# Shaping a minibinder for a KOW domain-containing protein

The target is a KOW domain-containing protein from unclassified Dolichocephalovirinae, or possibly one domain of it. The site spans several strands, neighbouring loops and a helix near the chain's end.

Target sequence: MDVPMLKKGDFVKLTSVRAWGGNRGKVMLVRRAQVTSVTKAGFASIDARPSERYQPIANSPDGLYREWTPKTMAGLADSIVTIAPITAEEYAGLPATNEDARAYARRLLQET

Starting binder, a helical protein of 74 residues: SEEELFRRLEGRRRELRRLAREGRFREYGRLFNRLIRALADAVARSGSERFERLAYQVLIDYSEYADKIERALQ

The two are predicted to dock like this:
């Protein structure tokens, strides 16, 4: 199945797993974002991370896009940053900012 | 199905905990890398918080052994 093309204005869920500060641990953040542009080659940009580009994951039936980087820094060998199309209803229910996403993550961690 | 996927990923976390008890940190690191990628994908696709909660549990577990895992993987 071909991956659906994103277009300007589309709502997406941004999921990120990255090292946090100087810690050895990793942090997951989940938030909403909106597509601001798509290049002719199919690379998408979003408002939440305007300097990053996302390309379709090959052979993904669910339409996931992954952050494109020419190289990964050492120690973050598999930094995972993806976007996925969502409905307007789902978008409204997701954290709107990085600060809101961090607060949500802290609440989930306290509950576990 | 989402339920089948969740149970499978939960099982992999139990395997990670076993590997840590056995001191098999190279194997832990390889399984962890596969598991967290699968969890991130599941979180991206699902509206259910259970995948996100499981991911946080896995990341908390990892933080306890991160130095040992990184040394084992070099």
């Amino acid at each position: 199945m071909d991956v659906p093309m994103l277009k300007k204005g589309d709502f997406v869920k941004l999921t990120s797993v990255r090292a946090w500060g100087g810690n050895r641990g990793k942090v997951m953040l989940v938030r909403r974002a909106q597509v601001t542009s798509v290049t002719k080659a199919g690379f998408a940009s979003i408002d939440a991370r305007p300097s990053e580009r996302y390309q379709p994951i090959a052979n993904s039936p669910d339409g996931l896009y992954r952050e494109w980087t020419p190289k990964t820094m050492a120690g973050l060998a598999d930094s995972i940053v993806t976007i996925a199309p969502i409905t307007a209803e789902e978008y409204a229910g997701l954290p709107a900012t990085n600060e809101d996403a961090r607060a949500y993550a802290r609440r989930l961690l306290q509950e576990t | 199905s989402e339920e089948e996927l969740f149970r499978r990923l939960e099982g992999r976390r139990r395997e990670l905990r076993r590997l840590a008890r056995e001191g098999r940190f190279r194997e832990y690191g390889r399984l962890f890398n596969r598991l967290i990628r699968a969890l991130a994908d599941a979180v991206a696709r699902s509206g259910s918080e259970r995948f996100e909660r499981l991911a946080y549990q896995v990341l908390i577990d990892y933080s306890e052994y991160a130095d040992k895992i990184e040394r084992a993987l070099q």

All structures and binding outcomes here are computed, not measured. Substitutions are always in the binder, and each design is made from the running best.

## 1. Positions 44 and 49

Ala44 grazes target Lys13, Thr15, Leu64, Thr82 and Ala84, while Glu49 hydrogen-bonds to target Tyr104. Does aspartate in place of Ala44, with isoleucine in place of Glu49, enhance affinity?

No, predicted affinity falls sharply, and no reliable binding pose emerges. Crowding at position 44 or the loss of glutamate's hydrogen bond could be responsible.

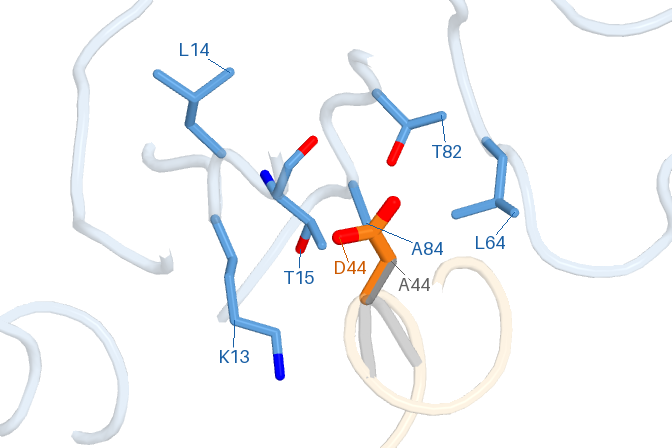
Aspartate (orange) in place of Ala44 (gray), overlaid on the earlier pose, with target Lys13, Thr15, Leu64 and Thr82 (blue). The close-ups each come from a single predicted structure, whose polar contacts are dashed; the description keeps to bonds found in a majority of the models.

## 2. Position 60

Ile60 rests against target Leu109. How should phenylalanine in place of Ile60 rank against the running best?

About level, by prediction, so isoleucine stays. The ring meets the same leucine, suggesting that extra hydrophobic bulk adds little here.

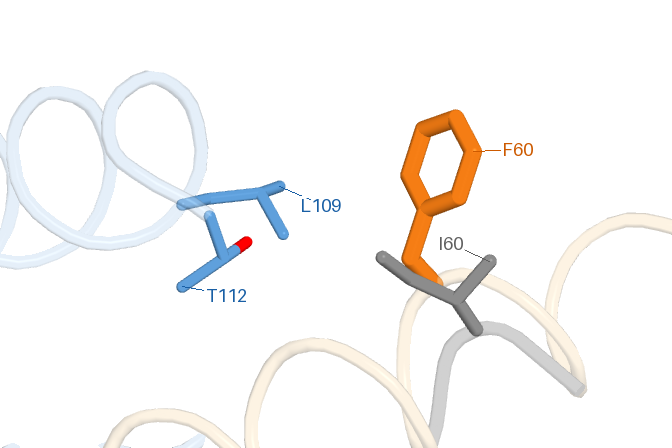
Phenylalanine in place of Ile60, with target Leu109 and Thr112.

## 3. Positions 56 and 57

Tyr56 hydrogen-bonds to the backbone of target Met28 and touches target Ala105 and Leu109; Gln57 brushes target Thr112. Would you expect leucine in place of Tyr56 and arginine in place of Gln57 to destabilise the complex?

No, the complex is predicted to be stabilised, and both carry forward. Leu56 gives up the hydrogen bond but keeps the packing and adds target Leu108, while Arg57 makes only glancing contact. Leucine may fit the hydrophobic helix face better, though neither substitution is tested alone.

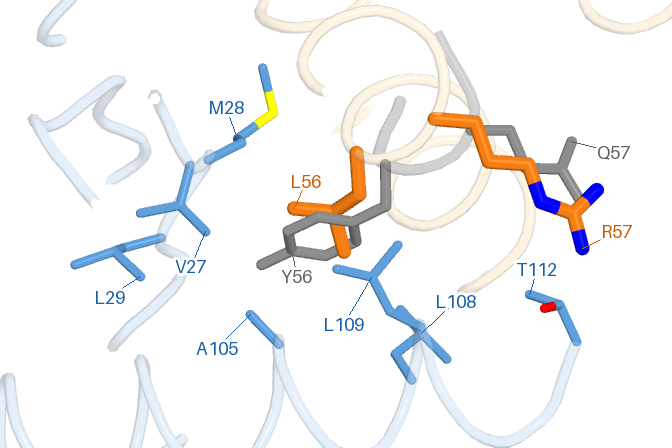
Leucine in place of Tyr56 and arginine in place of Gln57, with target Met28, Leu108, Leu109 and Thr112.

## 4. Position 59

Leu59 nestles against target Val17, Lys26, Val27 and Met28. How does histidine in place of Leu59 alter recognition?

Predicted recognition worsens greatly. His59 keeps target Val27 and hydrogen-bonds to the backbone of target Arg18, but loses leucine's other partners. A polar ring probably suits this largely nonpolar strand surface poorly.

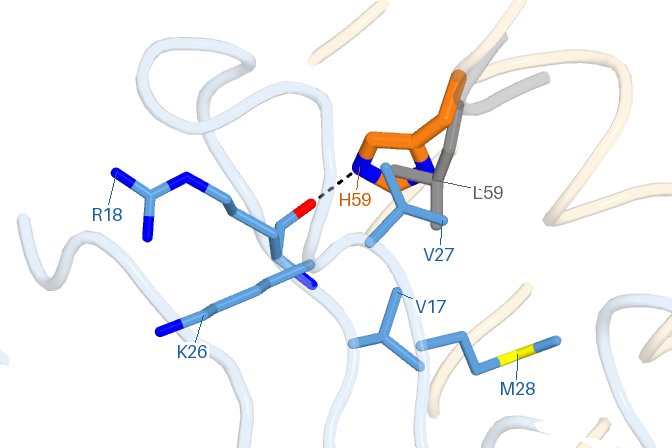
Histidine in place of Leu59, with target Val17, Arg18 and Val27.

## 5. Positions 59 and 70

Leu59 covers those strands, and Glu70 forms a salt bridge with target Arg24. Does histidine in place of Leu59, with phenylalanine in place of Glu70, enhance affinity?

No, computed affinity is much diminished, and the binder cannot be placed with confidence. Histidine is the likelier cause, given its effect alone.

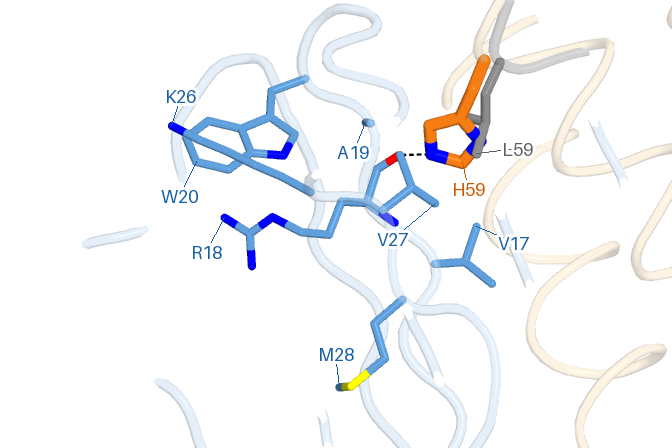
Histidine in place of Leu59, with target Val17, Trp20 and Met28.

## 6. Positions 30 and 70

Arg30 has no lasting target contact, while Glu70 pairs with target Arg24. Where should glutamate in place of Arg30, with phenylalanine in place of Glu70, rank?

Above the running best in predicted binding, so both are kept. Phe70 lies against target Arg24, whose backbone gains a hydrogen bond from binder Tyr62. Aromatic rings pair well with arginine, which may offset the lost salt bridge, but Glu30 could also contribute.

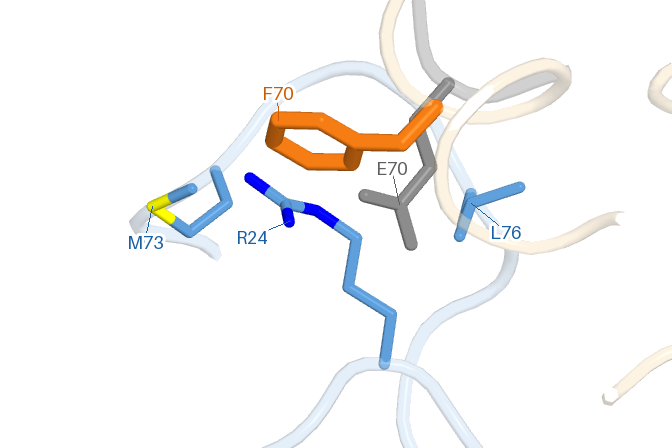
Phenylalanine in place of Glu70, with target Arg24, Met73 and Leu76.

## 7. Position 59

In the new running best, Leu59 still touches target Val17, Lys26, Val27 and Met28. Would histidine in place of Leu59 destabilise this complex?

Yes, severe destabilisation is predicted, with no dependable pose. The strands again appear to need a nonpolar partner.

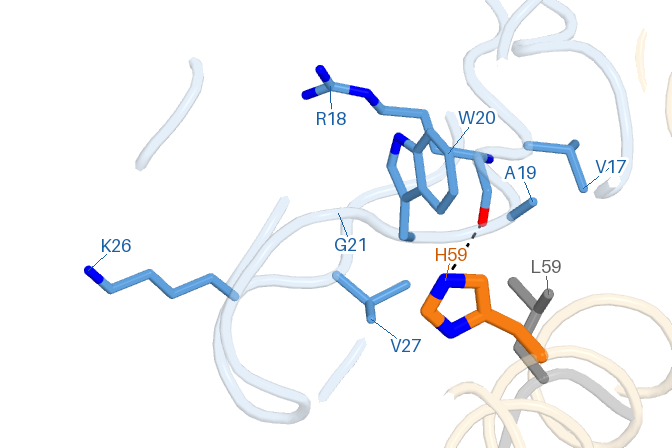
Histidine in place of Leu59, with target Val17, Lys26 and Val27.

## 8. Positions 44 and 49

Ala44 sits close to target Thr15 and Thr82, and Glu49 contacts target Tyr104 and Leu108. How do isoleucine in place of Ala44 and aspartate in place of Glu49 alter recognition?

Modelled recognition is far worse, and the pose is uncertain. Isoleucine may be too bulky, or aspartate too short to reach the tyrosine.

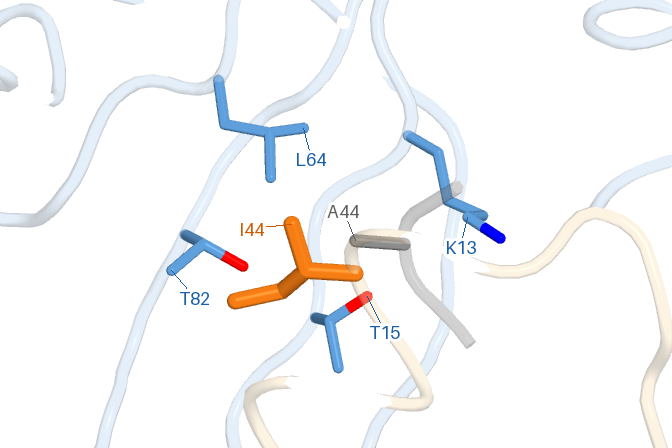
Isoleucine in place of Ala44, with target Lys13, Thr15, Leu64 and Thr82.

## 9. Positions 33 and 69

Asn33 hydrogen-bonds to the backbone of target Ala77 and, like Ile69, touches target Leu76. Do glutamine in place of Asn33 and alanine in place of Ile69 enhance affinity?

No, predicted affinity drops steeply. Gln33 meets target Trp20 instead, and Ala69 finds no steady partner. Releasing target Leu76 plausibly hurts, though the two effects cannot be separated.

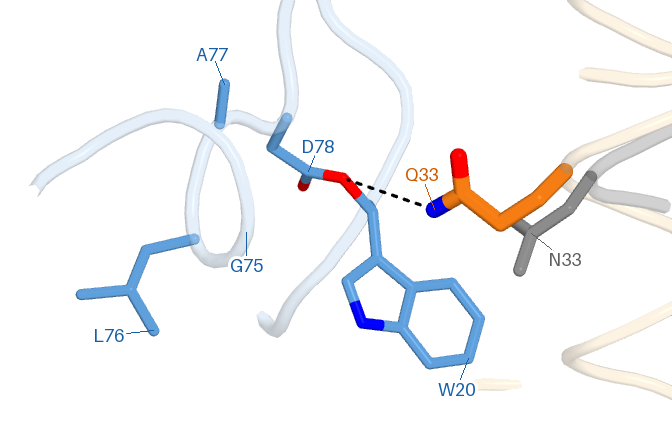
Glutamine in place of Asn33, with target Trp20, Leu76 and Ala77.

## 10. Positions 56 and 73

Leu56 lies against target Ala105, Leu108 and Leu109, and Leu73 against target Leu76. How should alanine in place of Leu56, with arginine in place of Leu73, rank?

Below the running best in computed binding. Ala56 only skims target Leu109 and Thr112, and Arg73 holds no contact. Lost hydrophobic packing at either position could explain the decline.

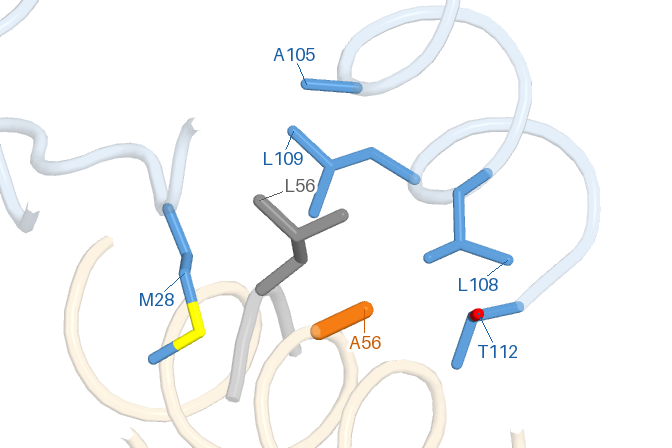
Alanine in place of Leu56, with target Ala105, Leu108 and Leu109.

## 11. Position 41

Asp41, initially paired with target Arg66, has no consistent target contact in the running best. Would you expect glutamate in place of Asp41 to destabilise the complex?

No, stabilisation is predicted, and this becomes the running best. Glu41 also lacks a steady partner, so its own contacts do not explain the gain. Binder Arg37 no longer sits near target Arg66, which may ease repulsion between their positive charges.

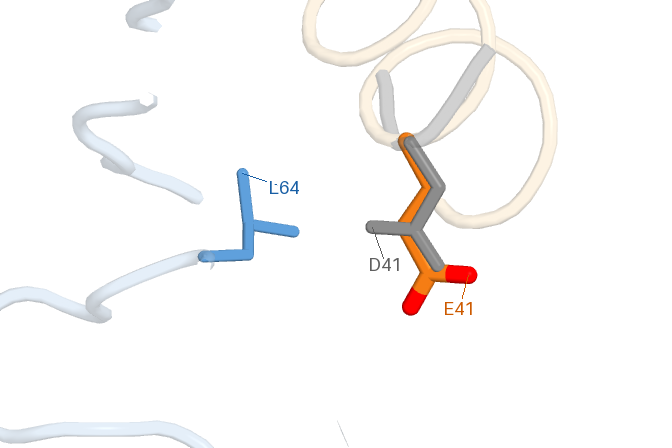
Glutamate in place of Asp41, with target Leu64.

## 12. Position 43

Val43 makes a backbone hydrogen bond to target Lys13 and fits against target Thr15, Met28 and Val30. How does tyrosine in place of Val43 change recognition?

Predicted recognition deteriorates badly, leaving no trustworthy pose. The large ring probably overfills a space that suits valine.

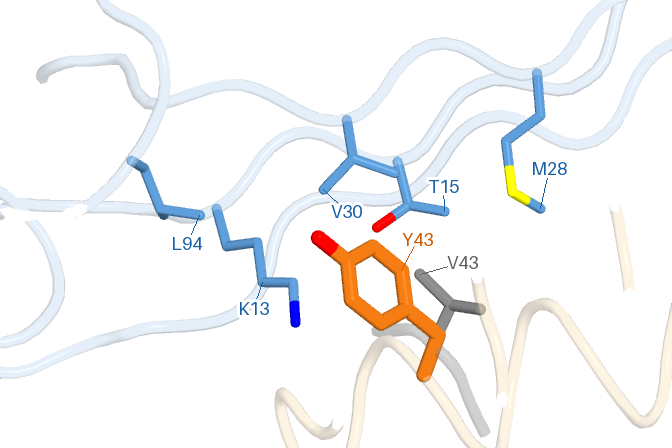
Tyrosine in place of Val43, overlaid on the earlier pose, with target Lys13, Thr15, Met28 and Val30.

## 13. Positions 37 and 40

Arg37 brushes target Ile80, and Ala40 rests on it. Do tryptophan in place of Arg37 and histidine in place of Ala40 enhance affinity?

No, modelled affinity is diminished. Trp37 reaches target Ile57, Arg66, Ile80 and Thr82, and His40 hydrogen-bonds to that threonine. However, binder Val43 loses target Thr15 and Met28, and binder Phe32 loses target Lys26. The added bulk may displace more useful packing.

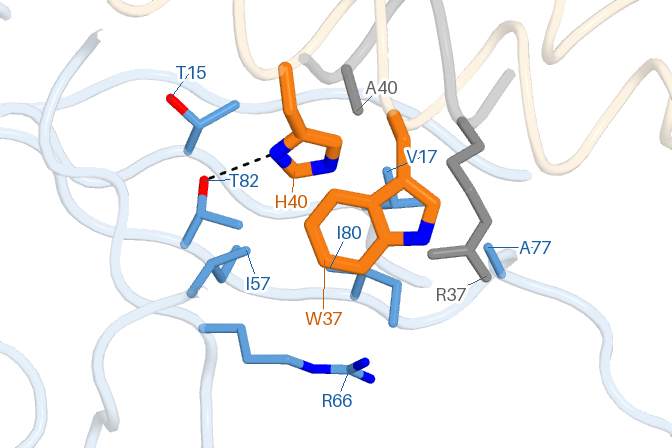
Tryptophan in place of Arg37 and histidine in place of Ala40, with target Thr15, Arg66, Ile80 and Thr82.

## 14. Positions 40 and 49

Ala40 touches target Ile80, while Glu49 hydrogen-bonds to target Tyr104 and now pairs with target Arg107. Where should glutamate in place of Ala40, with arginine in place of Glu49, rank?

Far below the running best, by prediction. Glu40 meets target Val17 instead, and Arg49 keeps the hydrogen bond but loses the salt bridge. Either a charge against the nonpolar strands or the charge reversal could be costly.

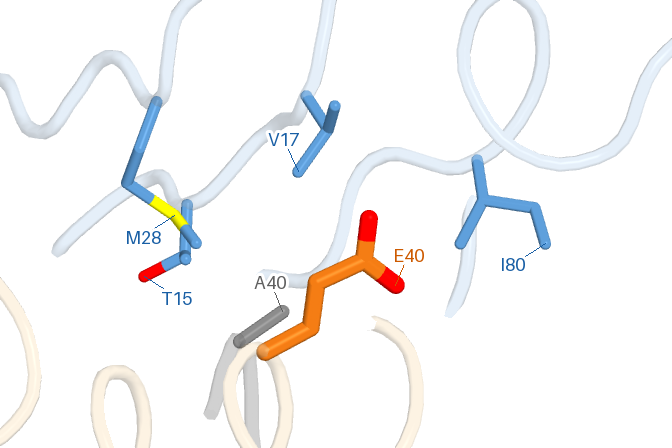
Glutamate in place of Ala40, with target Val17, Met28 and Ile80.

## 15. Position 56

Leu56 contacts target Ala105, Leu108 and Leu109. Would phenylalanine in place of Leu56 destabilise the complex?

Yes, computed stability falls greatly. Phe56 keeps those partners and adds target Met28, but binder Val43 loses target Val30 and binder Glu52 loses target Tyr104. The ring may wedge the surfaces apart, consistent with the earlier gain when tyrosine is replaced.

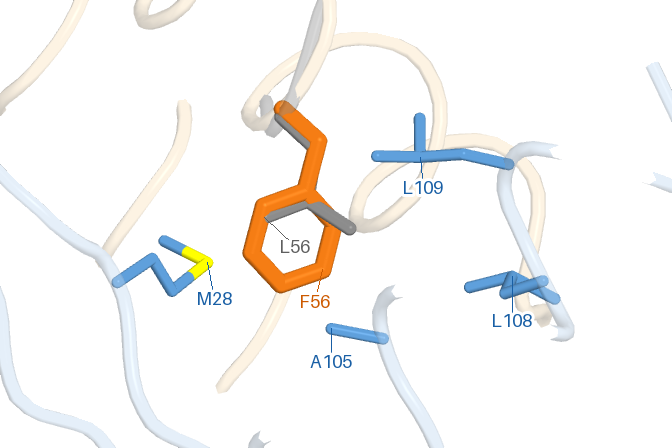
Phenylalanine in place of Leu56, with target Met28, Ala105, Leu108 and Leu109.

## 16. Position 44

Ala44 lightly touches target Lys13, Thr15, Leu64, Thr82 and Ala84. How does glutamate in place of Ala44 alter recognition?

Recognition is predicted to be much worse, with no settled pose. This substitution stands alone and, alongside the aspartate and isoleucine designs, suggests there is little room here for a larger side chain, charged or not.

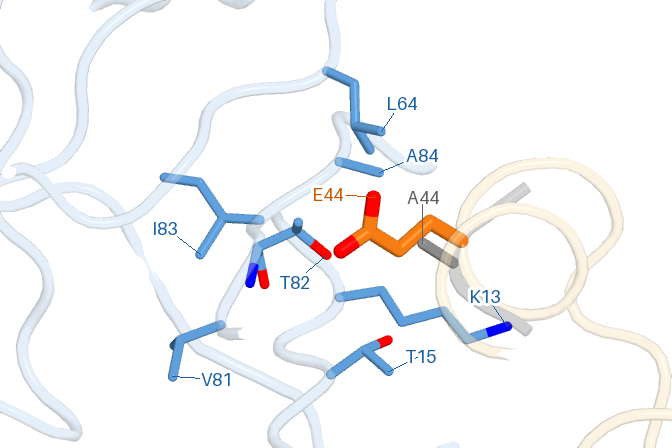
Glutamate in place of Ala44, overlaid on the earlier pose, with target Lys13, Thr15, Leu64 and Thr82.

## 17. Position 40

Ala40 sits against target Ile80. Does methionine in place of Ala40 enhance affinity?

No, predicted affinity is far lower. Met40 adds target Thr15, Ser16 and Val17, but binder Val43 loses target Val30 and binder Leu59 loses target Val27. As in the histidine and glutamate designs, enlarging this position seems to disturb neighbouring packing.

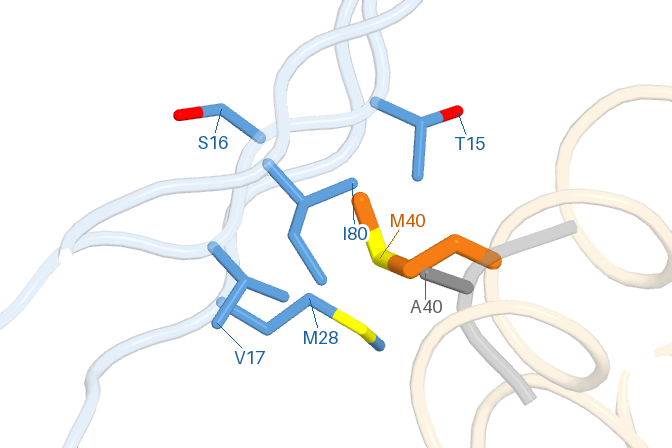
Methionine in place of Ala40, with target Thr15, Ser16, Val17 and Ile80.

## What this target wants

The overall best is design 11, which carries Glu30, Glu41, Leu56, Arg57 and Phe70. It is predicted to bind far better than the start, with a confidently modelled interface.

Its sequence: SEEELFRRLEGRRRELRRLAREGRFREYGELFNRLIRALAEAVARSGSERFERLALRVLIDYSEYADKIFRALQ

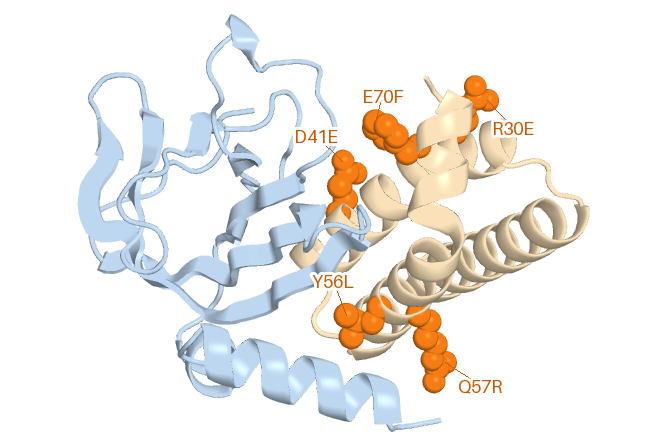
The whole complex, with the target pale blue, the binder pale orange and side chains that differ from the start as orange spheres.

The predictions favour an aliphatic core on the binder: compact Val43 and nonpolar Leu59 on the target's strands, and Leu56 on its helix. Position 60 accepts isoleucine or phenylalanine. Alanine is favoured at positions 40 and 44, probably because it lets the binder's second helix lie close to the strands.

Around that core, the favoured design pairs binder Arg45 with target Asp62, binder Glu49 with target Tyr104 and Arg107, binder Arg53 and Arg57 with target Glu111, and binder Asp67 and Phe70 with target Arg24. Their separate contributions are untested. Glutamate is preferred to aspartate at position 41, perhaps through an indirect effect.

The predictions argue against enlarging positions 40, 43 or 44, placing an aromatic ring at 56, or putting histidine at 59. A larger side chain can gain contacts of its own and still weaken predicted binding, so check what its neighbours lose.